# Fitting a helical minibinder to an Apple domain of plasma kallikrein

This site on an Apple domain of human plasma kallikrein posed a mixed chemical problem. Aromatic and aliphatic side chains lay beside basic residues and exposed backbone, so a binder had to cover nonpolar surface without stranding polar groups. Every structure and binding outcome described here was computed, and none was measured.

Target sequence: CHSKIYPGVDFGGEELNVTFVKGVNVCQETCTKMIRCQFFTYSLLPEDCKEEKCKCFLRLSMDGSPTRIAYGTQGSSGYSLRLC

Starting 93-residue binder: GERELLREVAGLRREARRAVGLPARQRQFAYHDVFYDLVQVLERARRERAVSRGLLRAVVSVARAIRRAEPGSAAVESHVEYIEELAARLAAQ

Folding the sequences together gives this model.
């Protein structure tokens, strides 16, 4: 399984859902439990956070890879562990 | 310094070559790790003031080799475009 978290990276793709969670590992767990989620981005932008939770963007694409990659972002990205 | 960074890039090129034989999903992960590490090499070169034309060409060469191995991949193209832009910015400094 590819559990690596990529700090400073945004994974673009089709949006399945956006939810607020407490940490990037919870975001990865959320994506992993969601059968259609292939990858995620957990945002640390102030506008994407309230209290102790931040937006977890749950995404997919046709081939399971992000369709756009951005670096130098305030957040972290990774892959669903279900795709192992 | 530059010599250490060049050794890292050579290692990343070897990782990219080895990835060719992996199943598609594992290959995508391996390529992503190589692209991520190439970006980290460039950022480290900037911080250590070890940027050189040779280093930038080596990094871009690895990224382009992956693009040649994976034609039509939007993810790969996105990584290559970012690396080329970053290398160009560093070359201008």
């Amino acid at each position: 399984c590819h559990s690596k978290i990529y700090p400073g990276v945004d994974f673009g793709g089709e949006e399945l859902n956006v939810t607020f969670v407490k940490g990037v590992n919870v975001c990865q767990e959320t994506c992993t439990k969601m059968i259609r989620c292939q990858f995620f981005t957990y945002s640390l932008l102030p506008e994407d956070c309230k209290e102790e939770k931040c937006k977890c963007f749950l995404r997919l694409s046709m081939d399971g890879s992000p369709t756009r990659i951005a670096y130098g972002t305030q957040g972290s990205s990774g892959y669903s562990l279900r795709l192992c | 310094g530059e010599r250490e960074l060049l050794r890292e890039v050579a290692g990343l090129r070897r990782e990219a070559r080895r990835a060719v034989g992996l199943p598609a999903r594992q290959r995508q992960f391996a390529y992503h790790d190589v692209f991520y590490d190439l970006v980290q090499v460039l950022e480290r070169a900037r911080r250590e003031r070890a940027v050189s034309r040779g280093l930038l060409r080596a990094v871009v060469s690895v990224a382009r080799a992956i693009r040649r191995a994976e034609p039509g991949s939007a993810a790969v193209e996105s990584h290559v475009e970012y690396i080329e832009e970053l290398a160009a910015r560093l070359a201008a400094q």

The binder engaged through its second and fourth helices. Changes were tried on the current lead and carried forward only when predicted binding improved.

## Contacts with the target backbone

The first trial changed valine 34 to isoleucine in helix 2 and serine 78 to histidine in helix 4, and the binder was predicted to hold the target less firmly. Binder Val34 had made no steady contact, whereas Ser78 had hydrogen-bonded to the backbone of target Ile69. The variant could not be placed reliably, leaving the cause unresolved.

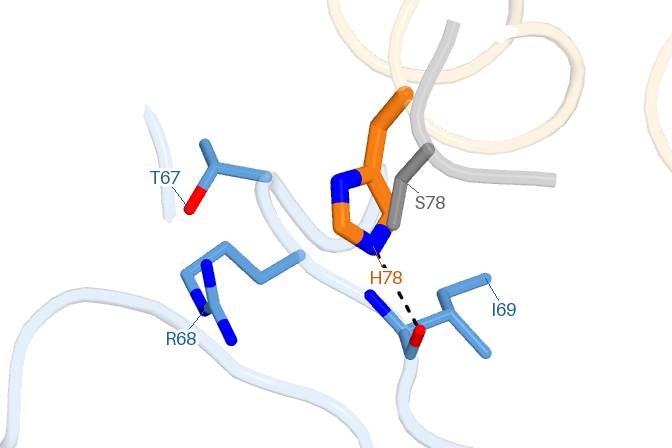
Serine 78 to histidine near target Thr67, Arg68 and Ile69, with the old side chain gray, the new one orange and target residues blue. These views use one predicted model apiece and draw its polar contacts as dashes; the discussion ignores those that don't recur across predictions.

Taken on its own, alanine 74 to serine in helix 4 appeared neutral for predicted binding. A glancing contact with target Thr67 became a hydrogen bond to its backbone, but binder Ser78 lost its own backbone bond, suggesting an even trade.

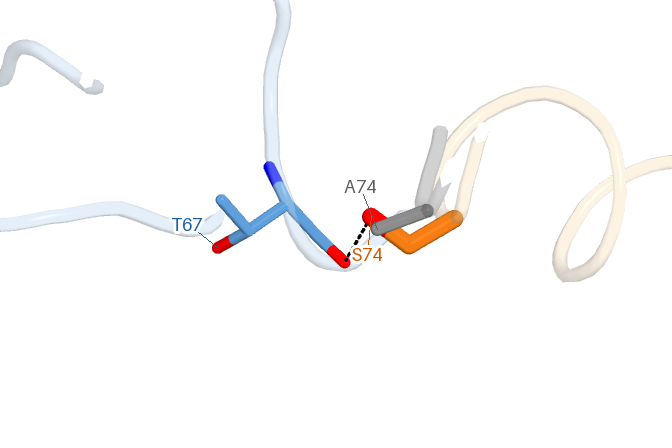
Alanine 74 to serine beside target Thr67.

Against the current lead, arginine 25 to methionine in helix 2 likely tied on predicted binding. The arginine had bonded to the backbone of target Gly64, while methionine rested against target Leu83. Nonpolar contact may have compensated for the missing bond.

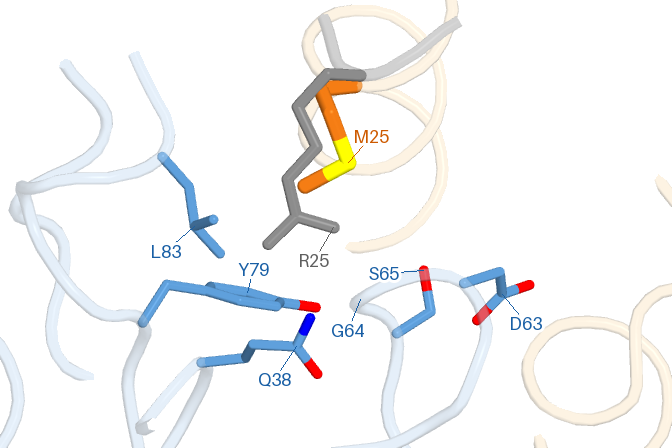
Arginine 25 to methionine near target Gly64 and Leu83.

The computed verdict on valine 51 to threonine with serine 78 to histidine was reduced binding. Binder Val51, in a loop, had no lasting target contact, and again no reliable complex emerged. Suspicion fell on replacing Ser78, the partner of target Ile69 in this lead, although neither pairing isolated it.

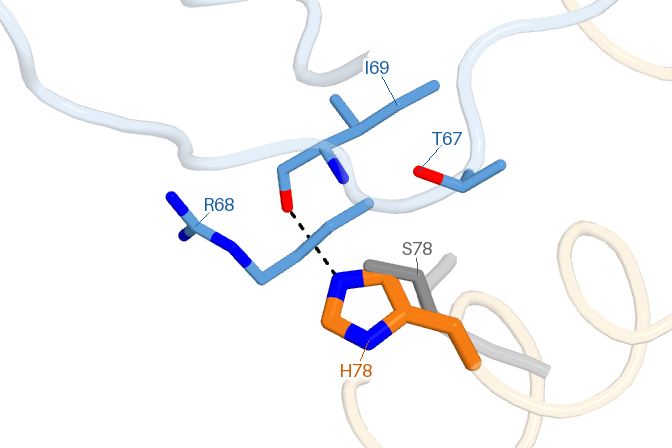
Serine 78 to histidine beside target Thr67, Arg68 and Ile69.

## The aromatic patch and its borders

With histidine 79 to serine in helix 4, the binder was predicted to hold the target more firmly. The histidine had leaned on target Ile69 and hydrogen-bonded to target Tyr71. Serine kept a bond to Tyr71 and also packed against it, while binder Ala75 took up contact with Ile69. The smaller side chain may have let the helix settle better, and this design became the current lead.

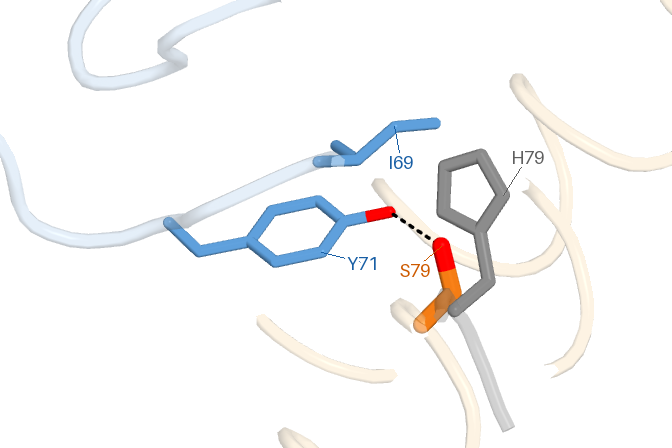
Histidine 79 to serine with target Ile69 and Tyr71.

Taken together, arginine 25 to asparagine and phenylalanine 29 to asparagine appeared to disfavor predicted binding strongly. On helix 2, Arg25 had engaged target Gly64, and Phe29 had covered target His2 and Tyr79. Short amides probably could not supply that reach and surface, but there was no trustworthy model of the complex to check.

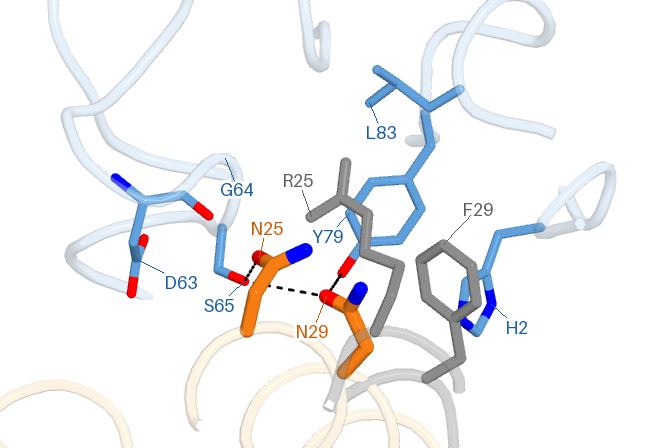
Arginine 25 and phenylalanine 29, each changed to asparagine, near target His2, Gly64 and Tyr79.

Against the current lead, phenylalanine 29 to arginine with tyrosine 82 to histidine likely lost on predicted binding. Binder Arg29 still lay against target Tyr79 but gave up target His2, while His82 on helix 4 retained contact with target Tyr71. Binder Arg25 also shifted from target Gly64 to Leu83. Reduced aromatic surface at either changed position could have been responsible.

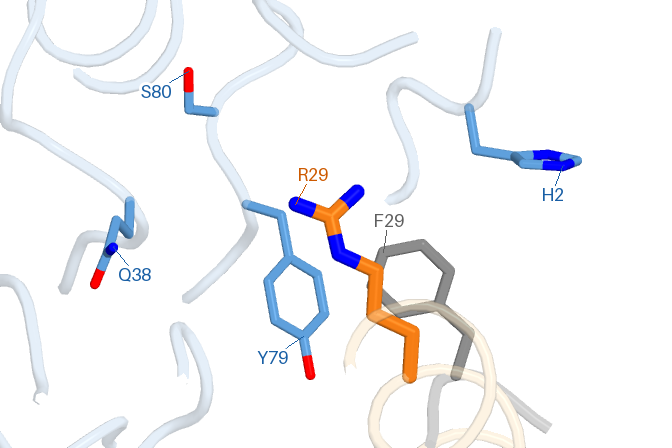
Phenylalanine 29 to arginine near target His2 and Tyr79.

The computed verdict on alanine 74 to serine, retried on this lead, was unchanged binding. Both side chains rested on target Thr67. Binder Tyr36 gained a bond to the backbone of target Pro7, perhaps offsetting packing lost by binder Arg25, Ala75 and Ser79.

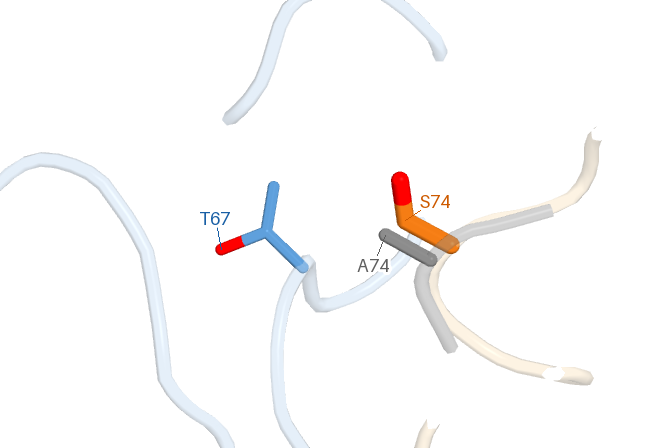
Alanine 74 to serine next to target Thr67.

With histidine 32 to valine in helix 2, the binder was predicted to hold the target far more firmly. The histidine had touched target Tyr6, Phe11 and Ile69. Valine kept the aromatic contacts, while binder Asp33 gained packing against target Tyr6, and binder Arg25 against target Leu83. Burying a polar imidazole costs hydration, so a compact hydrocarbon plausibly suited this patch better. Val32 was carried forward.

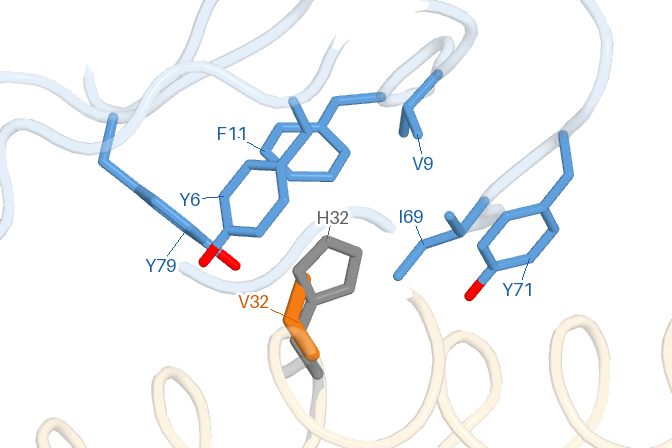
Histidine 32 to valine among target Tyr6, Phe11 and Ile69.

## Along the target from Ser65 to Ile69

As a pair, alanine 45 to serine and serine 78 to histidine appeared neutral for predicted binding. Position 45 on helix 2 stayed out of the interface. Binder His78 kept the serine's packing against target Arg68 but lost the backbone bond to target Ile69, which this lead apparently could spare.

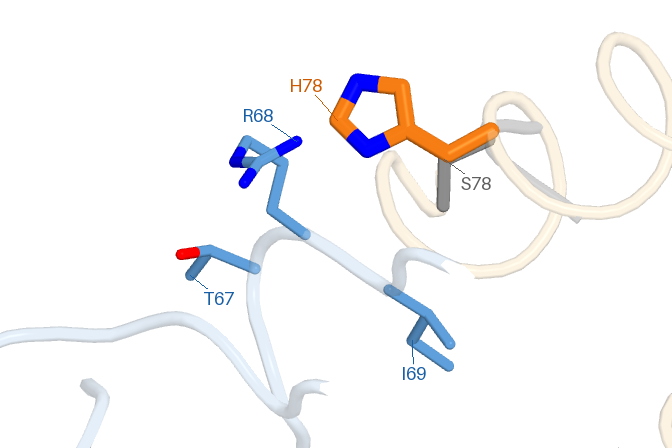
Serine 78 to histidine alongside target Thr67, Arg68 and Ile69.

Against the current lead, glutamine 28 to phenylalanine with serine 73 to valine likely won narrowly on predicted binding. On helix 2, the glutamine's hydrogen bond to target Ser65 gave way to ring packing over target Ser65 and Pro66, while binder Asp33 lost its salt bridge to target Lys4. Binder loop position 73 made no steady contact either way. Aromatic rings often sit well on proline, but the trial did not separate the changes. Both were kept.

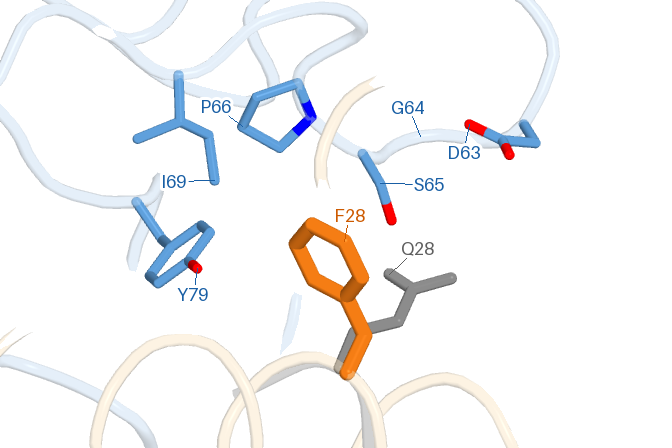
Glutamine 28 to phenylalanine near target Ser65 and Pro66.

The computed verdict on arginine 49 to glycine with serine 78 to histidine was slightly improved binding. Binder position 78 exchanged its bond to the target Ile69 backbone for packing against target Arg68, and binder Asp37 gained a salt bridge to target Lys4. Position 49, in a binder loop, had no lasting contact before or after. Neither change could be credited alone, and both entered the current lead.

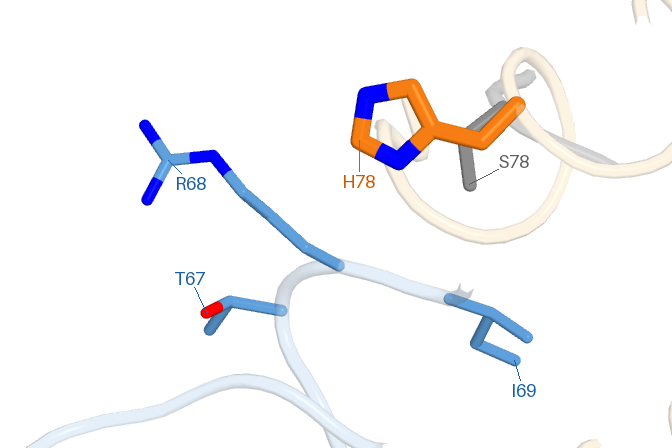
Serine 78 to histidine with target Thr67, Arg68 and Ile69.

With alanine 75 to asparagine and histidine 78 to aspartate, the binder was predicted to hold the target about as firmly. Binder Asn75 kept contact with target Ile69, reached Arg68 and bonded to the backbone of target Pro66 and Thr67. Binder Asp78 added a salt bridge to target Arg68 and a bond to the Ile69 backbone. The cost of stripping water from these groups may have cancelled the gains, and the lead stood.

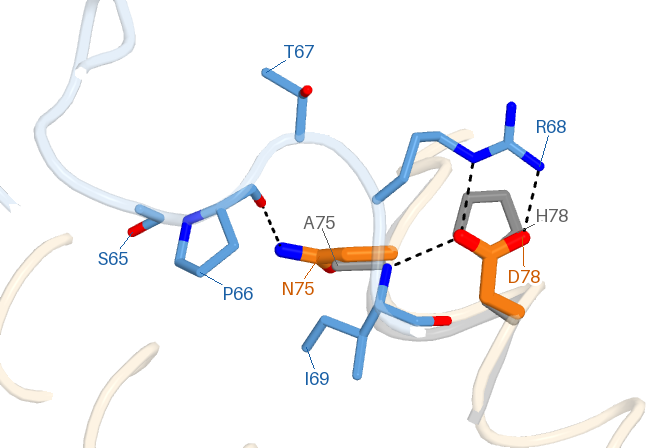
Alanine 75 to asparagine and histidine 78 to aspartate along target Ser65 through Ile69.

## The flanks of the interface

Taken on its own, aspartate 37 to histidine in helix 2 appeared neutral for predicted binding. Histidine only grazed target Lys4, but binder Asp33 took over the salt bridge, suggesting that either carboxylate could serve.

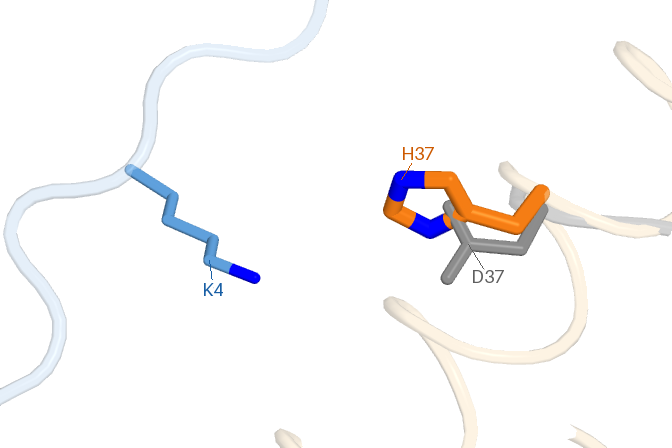
Aspartate 37 to histidine beside target Lys4.

Against the current lead, alanine 30 to valine in helix 2 likely lost on predicted binding. Neither residue steadily touched the target. Target Lys4 gained a salt bridge from binder Asp33 and lost packing from binder Tyr36, which did not clearly explain the result.

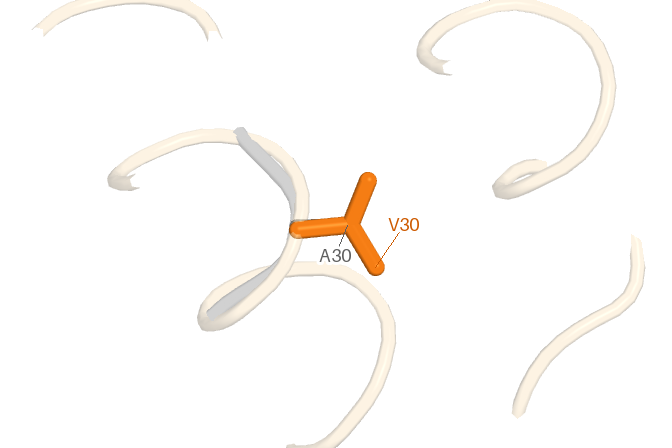
Alanine 30 to valine, with no target residue close enough to draw.

The computed verdict on valine 73 to serine with histidine 78 to serine was reduced binding. Both restored starting residues. Binder position 73 remained out of contact, while Ser78 regained the bond to the target Ile69 backbone and gave up target Arg68. Lost packing or an altered binder loop could have contributed.

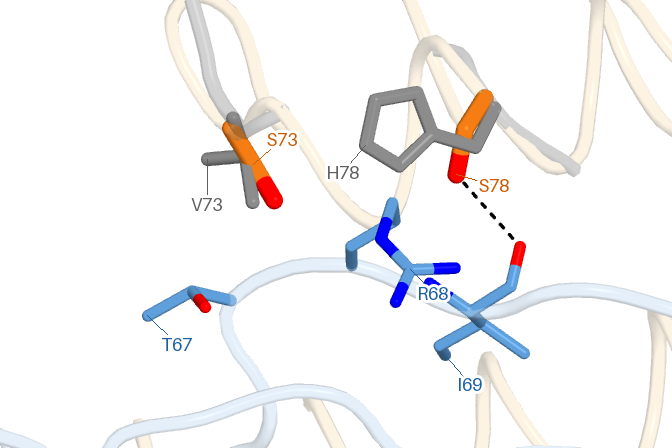
Valine 73 to serine and histidine 78 to serine, with target Thr67, Arg68 and Ile69.

## The interface as a whole

The best design came from the twelfth trial and was predicted to bind far better than the start, with a confidently modelled interface. It carried Phe28, Val32, Gly49, Val73, His78 and Ser79.

Final sequence: GERELLREVAGLRREARRAVGLPARQRFFAYVDVFYDLVQVLERARREGAVSRGLLRAVVSVARAIRRAEPGVAAVEHSVEYIEELAARLAAQ

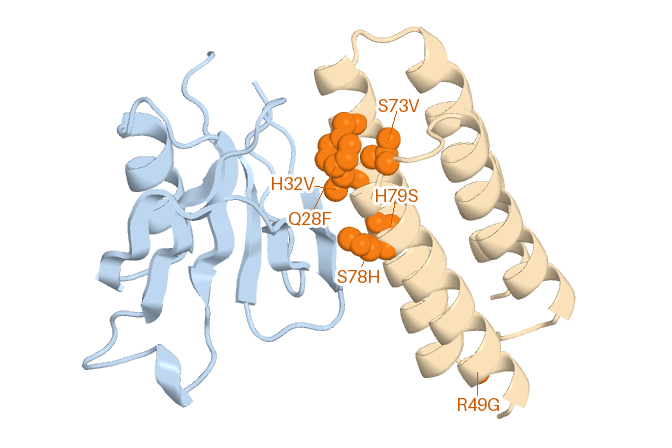
The final complex, with the target pale blue, the binder pale orange and side chains that differ from the start as orange spheres.

The predictions favored a largely nonpolar face on binder helix 2, with compact Val32 against target Tyr6 and Phe11. Around it, binder Phe28 covered target Ser65 and Pro66, binder Phe29 met target His2 and Tyr79, and binder Tyr36 spanned target Lys4, Tyr6, Pro7 and Val9. An aspartate at binder position 33 or 37 could pair with target Lys4.

On helix 4, they favored small, polar Ser79 against target Tyr71, which binder Val39 and Tyr82 also contacted. Binder Ala75 and His78 met target Ile69 and Arg68, respectively, although designs with histidine at 78 fared differently depending on the surrounding sequence.

The predictions argued against histidine at binder positions 32 and 79, valine at 30 and, from paired changes only, polar replacements for Phe29. Extra hydrogen bonds along the target backbone brought no clear benefit. The clearest predicted gains came from smaller side chains fitted against the target's aromatic rings.